User: Which surface does this antibody Fv cover on its target, a MazF family transcriptional regulator from Pseudonocardiales?

Target: MRRGEVWRYRSVIEREGRSPLRLILSADSLIASSSVPTVYGAHFADTDPQSLVAVRVGEFGWANLVEIDRPLRSRLIERVGEATTVEMEQIDNALRATFEL

Starting design: VH: DVQLQESGPSLVKPSQTLSLTCSVTGDTESIIGISWIRKFPGNRLEYMGYVTRGGSTYYNPSLKSRISITRDTSKNQYYLDLNSVTTEDTATYYCANQLLNYWGQGTLVTVSA VL: DIVLTQSPATLSVTPGNSVSLSCRASQSIERHLHWYQQKSHESPRLLIKFANELVSGIPSRFSGSGSGTDFTLSINSVETEDFGMYFCQQSYELPRTFGGGTKLEIK

The two are predicted to dock like this:
């Protein structure tokens, strides 16, 4: 698991109509820490949210940087892809905008 | 496991609309969208486009306004319409999940007068 | 569109020997290159994703390498079930594109 990967998440409580995908946002050094059971992930929207902080990532939909959660590592069951370098630059810019950095 | 199956006519006349259905069974919630791909005689593959479960679409510019990809999520069915076909549209048509790791068996469509 | 050029077009091999199939992209696609097998009367089967990641259930005699523009699919000790068409496909940008294929046939 590395920053920029797209994973399928199996939630404990199903939420109808929501994408099961997460874009991994945690720094690789934090991902490597075995003592932390979660990582930071962005949700995907299936349709364009028309937001300055939503980024199209391939066929996975729009990573919505106002919808960040902390999925459990044990429930990230399948890596389905990864963002390109250009897409991650856009994600980084959207994160800076979201958090005013 | 998820299964994909194409259905529709095997013969279409020039100038008509080619209409195909992709039916999804099994783990239907693992599908985030459906892509359509065609294989011409001579083994050339062409990515046609996709539709997501949420209804967002992409169409290959090579097909311009001739293509429409739609879905009915309540039926787990996805649809391809290709307008104004010619003999050059003769191909085997596949649906696949958006990640292209699950494919239907394909259906040969012949465009002939 | 990103053009993928596969070589050779046809590769004849005696079972038990090893082969390498080439895919070259017209621009860098990083590691967003995938390999498929298609046997007669079957749909494409994904073998390798993201240049070098073997898909679950695919025999370990298959491997992939490369990044940027030059990619290789290797089959170590070809078996009779391996004969068929092999395609590369890029997911770096839309439209997704495929190589022209390499036919692997018995010598």
């Amino acid at each position: 698991m590395r920053r920029g990967e797209v994973w399928r998440y199996r939630s404990v409580i199903e939420r109808e109509g929501r994408s099961p995908l997460r874009l991994i946002l945690s720094a690789d050094s934090l991902i490597a820490s075995s003592s932390v059971p979660t990582v930071y992930g962005a949700h995907f929207a299936d349709t364009d949210p028309q937001s300055l902080v939503a980024v199209r990532v391939g066929e996975f939909g729009w990573a919505n940087l106002v919808e960040i959660d902390r999925p459990l590592r044990s429930r990230l069951i399948e890596r389905v892809g990864e963002a390109t370098t250009v897409e991650m630059e856009q994600i980084d810019n959207a994160l800076r905008a979201t958090f005013e950095l | 496991d998820v299964q994909l199956q194409e259905s529709g006519p095997s013969l279409v006349k020039p100038s008509q609309t080619l209409s195909l259905t992709c039916s999804v069974t099994g783990d239907t919630e693992s599908i985030i969208g459906i892509s359509w791909i065609r294989k011409f005689p001579g083994n050339r593959l062409e990515y046609m486009g996709y539709v997501t479960r949420g209804g967002s679409t992409y169409y290959n510019p090579s097909l311009k306004s001739r293509i429409s990809i739609t879905r009915d999520t309540s039926k787990n069915q996805y649809y391809l319409d290709l307008n104004s076909v010619t003999t050059e549209d003769t191909a085997t048509y596949y649906c696949a999940n958006q990640l292209l790791n699950y494919w239907g068996q394909g259906t040969l469509v012949t465009v002939s007068a | 569109d990103i053009v993928l050029t596969q070589s050779p077009a046809t590769l004849s091999v005696t079972p038990g020997n090893s082969v390498s199939l080439s895919c070259r992209a017209s621009q860098s696609i990083e590691r967003h290159l995938h390999w498929y097998q298609q046997k007669s009367h079957e749909s494409p089967r994904l073998l390798i994703k993201f240049a070098n990641e073997l898909v679950s259930g695919i025999p370990s005699r298959f491997s992939g390498s490369g990044s940027g523009t030059d990619f290789t699919l290797s089959i170590n000790s070809v078996e009779t079930e391996d004969f068929g068409m092999y395609f590369c496909q890029q997911s770096y940008e839309l439209p997704r594109t495929f190589g022209g294929g390499t036919k692997l046939e018995i010598k």

Advisor: It covers strands and loops bearing hydrophobic L21, F60 and V80 and charged D46, R56, E59, R79 and E82, and extends past T84 to helical T85. Target residues have no prefix, while H: and L: mark the binder's heavy and light chains, each numbered sequentially. Structures and outcomes alike come from prediction rather than measurement, so treat them as plausible estimates.

User: What does H:N101->G + L:R31->E do? H:N101 grazes E78, while L:R31 forms a salt bridge with E82 and lies near positive R79.

Advisor: It gives a large predicted loss, with no reliable binding pose. Glutamate may repel E82, although the glycine could also contribute.

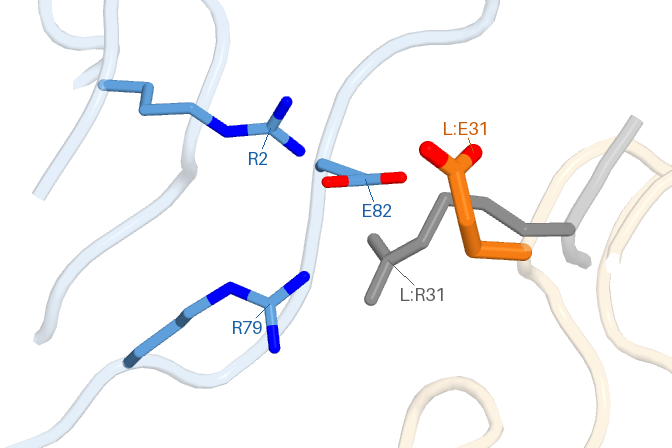
L:R31->E beside R2, R79 and E82, with the old side chain gray, the new one orange and target residues blue. Dashes in these pictures mark polar contacts in a single prediction; a bond that most other predictions lack is treated as absent in the text.

User: And L:H32->Y? This CDR-L1 histidine rests against E82 and T84.

Advisor: The design is predicted to bind far worse, and its placement is uncertain. Tyrosine may be too large for the space.

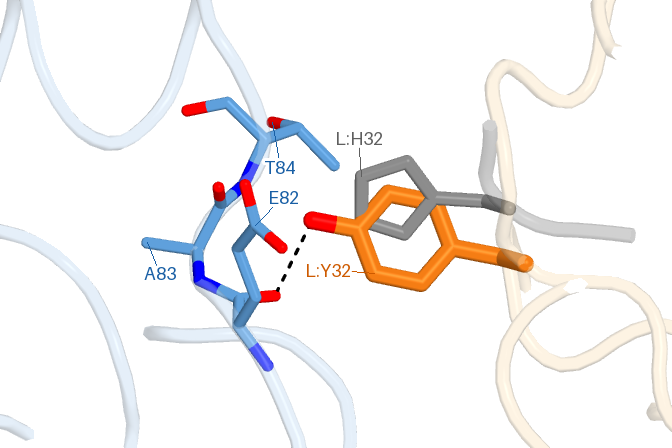
L:H32->Y with E82, A83 and T84.

User: L:R96 in CDR-L3 lies against E59 and forms a salt bridge with it. What about L:R96->L?

Advisor: The calculation strongly disfavors it and finds no convincing complex. Leucine cannot pair with a carboxylate, which suggests that the bridge matters.

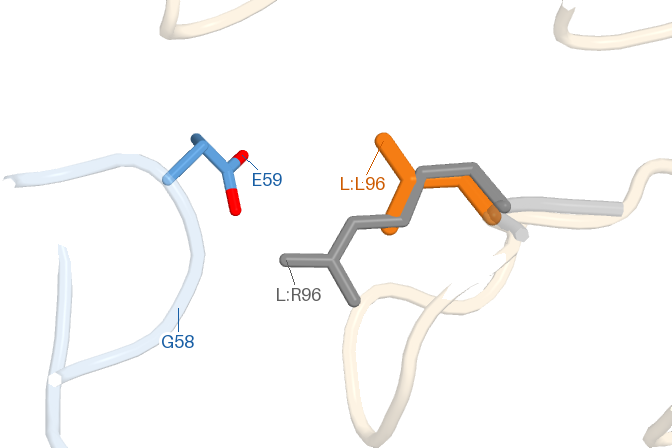
L:R96->L with G58 and E59.

User: How about L:E30->W? The glutamate touches T85, hydrogen bonding to its backbone and side chain.

Advisor: The modelled interface deteriorates sharply, leaving no dependable pose. Tryptophan lacks the oxygens that probably anchor this loop to the helix.

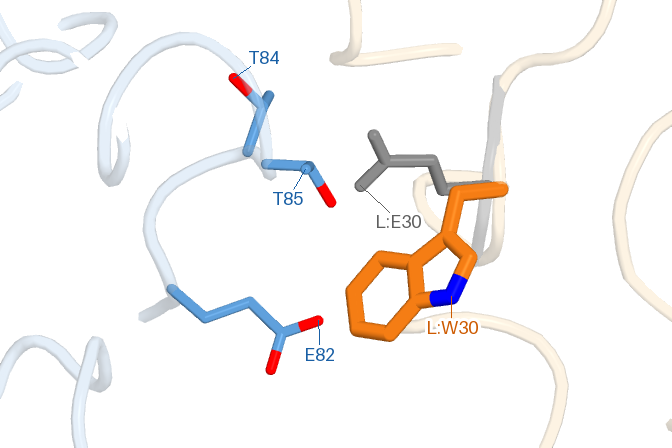
L:E30->W laid onto the earlier pose, with E82, T84 and T85.

User: What if the histidine against E82 and T84 becomes threonine, L:H32->T?

Advisor: Predicted binding is much weaker, and the pose is unresolved. A short, branched side chain may not reach what the ring covers.

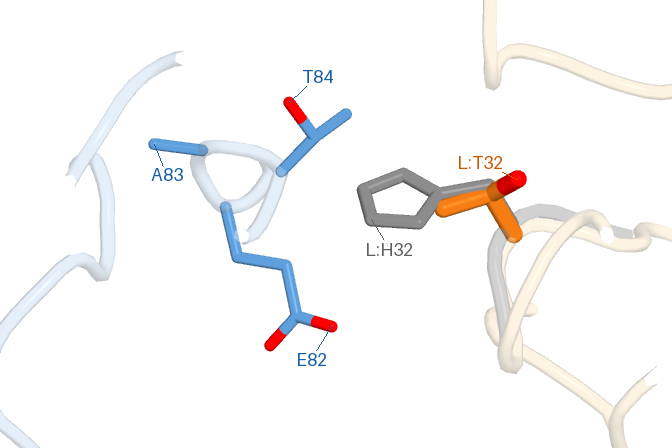
L:H32->T laid onto the earlier pose, with E82, A83 and T84.

User: What about L:R31->I, replacing only the salt bridge partner of E82?

Advisor: That is a large predicted loss, without a trustworthy pose. Isoleucine presumably leaves E82 short of a polar partner.

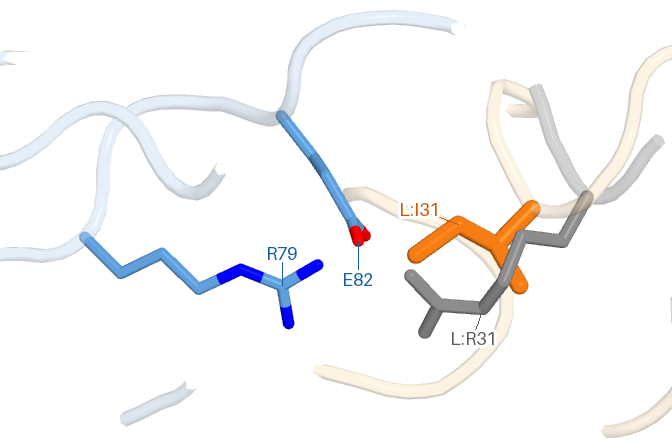
L:R31->I with R79 and E82.

User: And L:H32->S, at the contact with E82 and T84?

Advisor: It is predicted to bind far more weakly, with no settled placement. Since larger and smaller residues both fare badly, histidine's particular shape and polarity seem to suit this spot.

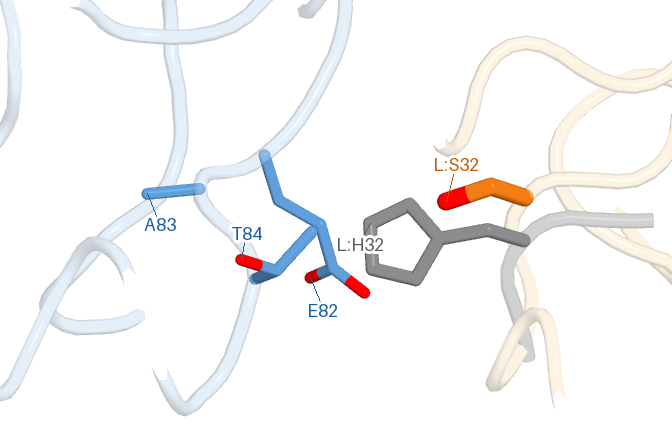
L:H32->S with E82, A83 and T84.

User: H:D27 in CDR-H1 has no consistent target contact. What does H:D27->E do?

Advisor: Predicted binding is essentially unchanged. Glutamate keeps the charge and likewise finds no lasting contact, which may be why. The starting sequence remains the best design so far.

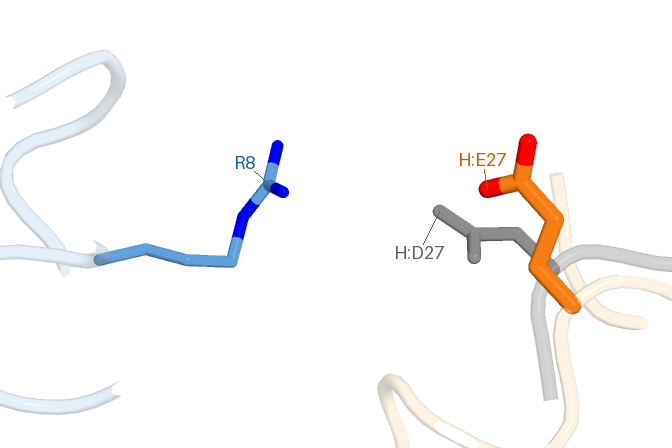
H:D27->E with R8.

User: How does H:Q98->K + L:F50->N fare? H:Q98 touches E59 and hydrogen bonds to its backbone, and L:F50 covers R79, G81 and E82.

Advisor: The pair is predicted to bind worse. Lysine keeps both E59 contacts, but asparagine only brushes R79. H:T52 and H:S56 gain contacts with D46, while H:I32 leaves F60. Lost aromatic packing is a plausible cause, though neither replacement is tested alone.

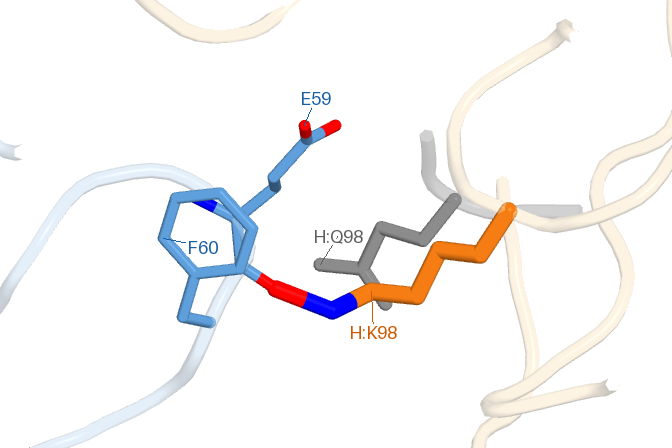
H:Q98->K with E59 and F60.

User: What about H:Q98->Y, at that same E59 contact?

Advisor: The modelled interface deteriorates. Tyrosine lies against E59 and F60, and L:L94 reaches E59, but the backbone hydrogen bond disappears, as does the contact of H:I32 with F60. The ring may compete with H:I32 for that surface.

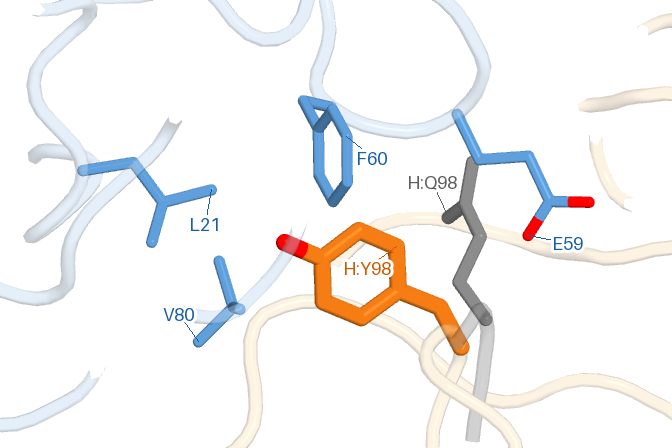
H:Q98->Y with L21, E59, F60 and V80.

User: And H:L100->I, at a CDR-H3 position with no persistent target contact?

Advisor: It brings a predicted gain and becomes the best design so far. Isoleucine also stays off the target, yet H:T52 and H:S56 gain hydrogen bonds to D46. The effect seems indirect, perhaps through how the loops sit.

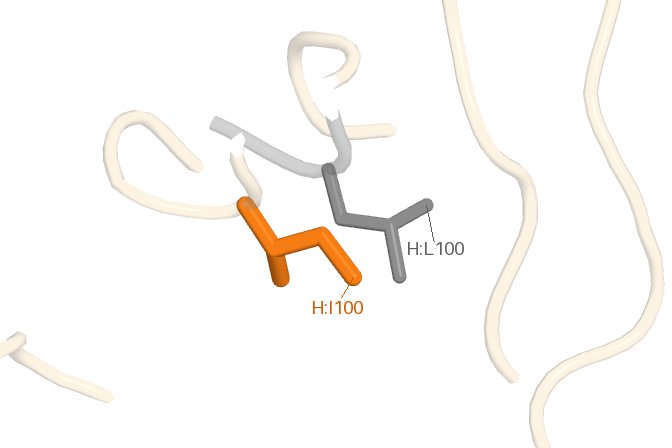
H:L100->I, with no target residue close enough to draw.

User: On that background, what does L:Y92->W do? The tyrosine rests on T84.

Advisor: It is heavily disfavored by the calculation, and no clear pose emerges. The bulkier indole may not fit beside T84.

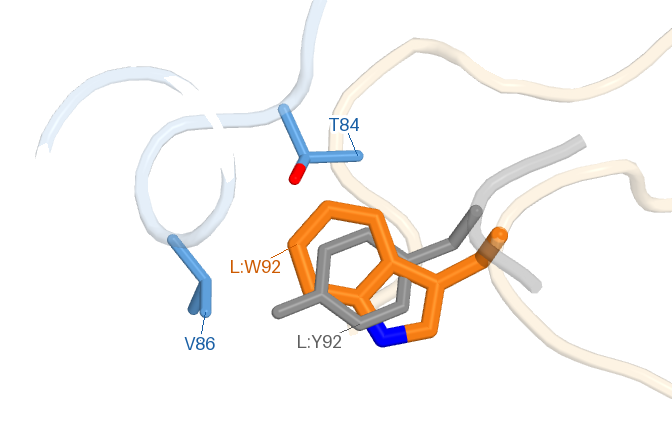
L:Y92->W with T84 and V86.

User: H:L99 contacts F60 and V80. What about H:L99->P?

Advisor: This design is predicted to bind more tightly, so proline is carried forward. It keeps the V80 contact, while the backbone of H:S30 hydrogen bonds to R8 and H:S56 settles against D46. Proline may hold CDR-H3 in a suitable shape.

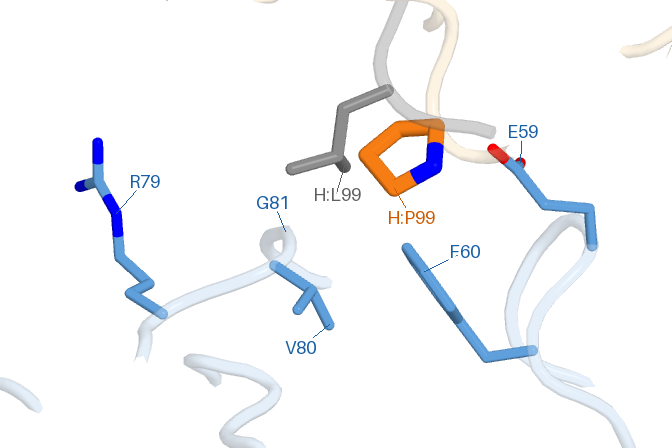
H:L99->P with E59, F60, R79, V80 and G81.

User: What happens with H:S56->N + L:H32->R? The serine touches D46 and hydrogen bonds to its backbone, and the histidine meets E82 and T84.

Advisor: The result is a large predicted loss. Asparagine keeps the backbone bond and touches W62. Arginine retains histidine's packing, adding a salt bridge to E82 and hydrogen bonds to the backbones of E82 and A83. However, H:T52 loses its bond to D46, and L:E30 loses its T84 contact and T85 backbone bond. Those losses may outweigh the additions, but either replacement could be responsible.

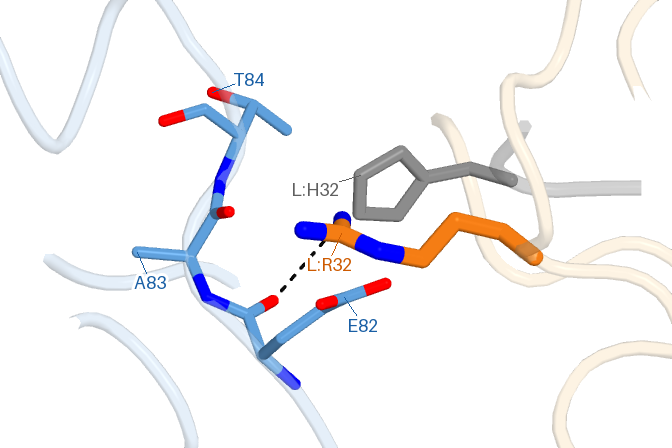
L:H32->R with E82, A83 and T84.

User: And H:S56->G + H:Q98->M? The serine has those D46 contacts, and the glutamine now simply rests against E59.

Advisor: The modelled interface improves, and both are kept. Glycine only skims D46 and T47, while methionine stays against E59. H:I32 trades V80 for F60, L:L94 meets G58, and the bond from H:S30 to R8 goes. Better overall packing may explain the gain, which cannot be assigned to either replacement alone.

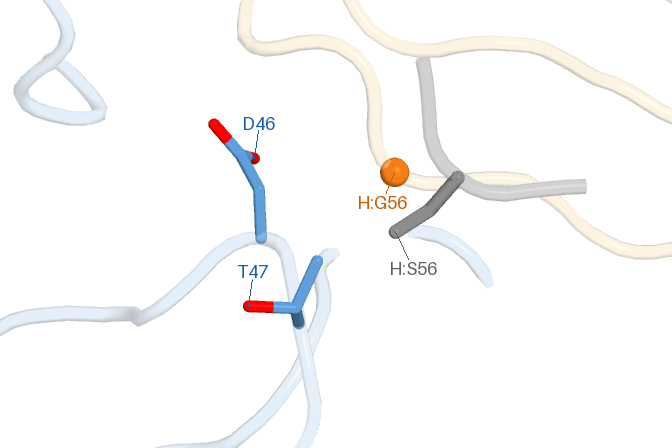
H:S56->G with D46 and T47.

User: What does L:R31->Y do at the salt bridge to E82?

Advisor: It is predicted to bind about equally well, and arginine stays. Tyrosine lies against E82 and hydrogen bonds to it. Given the isoleucine result, donating a hydrogen bond may matter more here than carrying a charge.

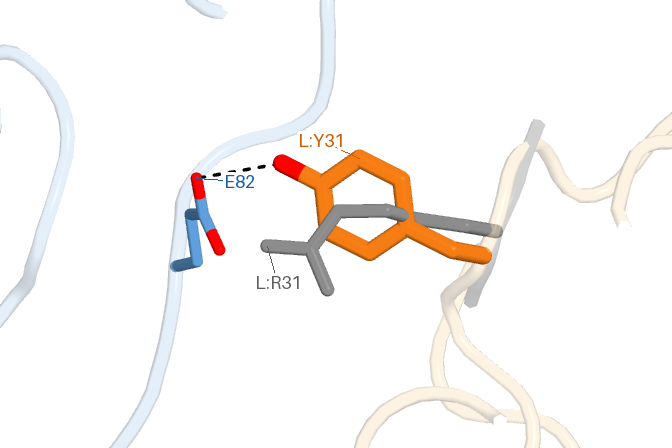
L:R31->Y with E82.

User: How about H:I32->M + H:M98->Y? The isoleucine touches L21 and F60, and the methionine touches E59.

Advisor: The design is predicted to bind much worse. H:M32 keeps L21 but exchanges F60 for V80, while tyrosine contacts E59 and F60 and hydrogen bonds to the E59 backbone. L:L94 leaves G58, and L:E53 is no longer near like-charged E82. Both designs with H:Y98 lose the contact between heavy position 32 and F60, a possible cause, though this pair's effects are not separated.

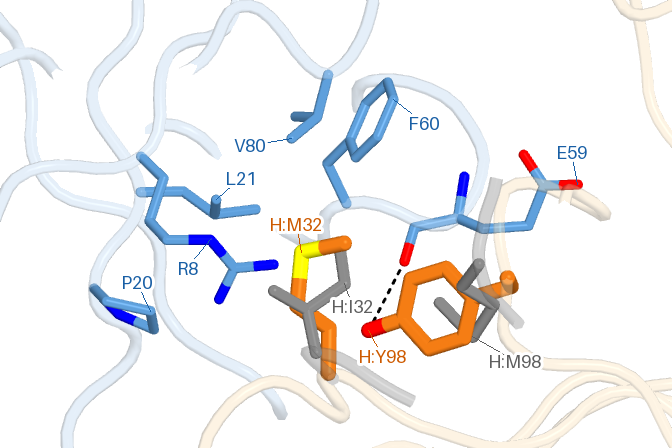
H:I32->M + H:M98->Y with L21, E59, F60 and V80.

User: Which design is best overall?

Advisor: The one carrying H:S56->G + H:Q98->M + H:L99->P + H:L100->I. It is predicted to bind far better than the start, with a confidently modelled interface.

Final design: VH: DVQLQESGPSLVKPSQTLSLTCSVTGDTESIIGISWIRKFPGNRLEYMGYVTRGGGTYYNPSLKSRISITRDTSKNQYYLDLNSVTTEDTATYYCANMPINYWGQGTLVTVSA VL: DIVLTQSPATLSVTPGNSVSLSCRASQSIERHLHWYQQKSHESPRLLIKFANELVSGIPSRFSGSGSGTDFTLSINSVETEDFGMYFCQQSYELPRTFGGGTKLEIK

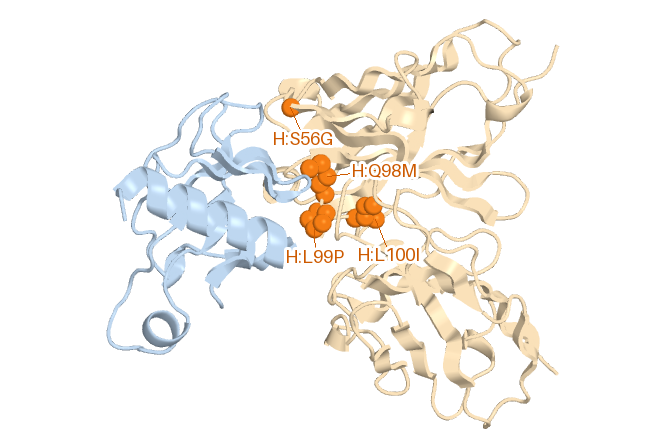
The final complex, with the target pale blue, the binder pale orange and side chains that differ from the start as orange spheres.

User: What does this target want from a binder?

Advisor: The predictions favor preserving the light chain's contacts: a hydrogen bond acceptor at L:E30 for T85, a donor such as arginine or tyrosine at L:R31 for E82, and a positive charge at L:R96 for E59. They also favor closely fitting rings along G81 to T84, namely L:H32, L:Y92 and, less certainly, L:F50.

In the heavy chain, they favor hydrophobic cover of L21, F60 and V80 by H:I32 and H:P99, with H:I100 away from the target and flexible H:M98 against E59, accompanied by small H:G56. The hydroxyls of H:Y50 and H:T52 provide modelled hydrogen bonds to R56 and D46, though neither position is varied.

The calculations argue against resizing L:H32, putting tryptophan at L:E30 or L:Y92, giving E59 or E82 an aliphatic residue in place of its arginine partner, and placing tyrosine at heavy position 98.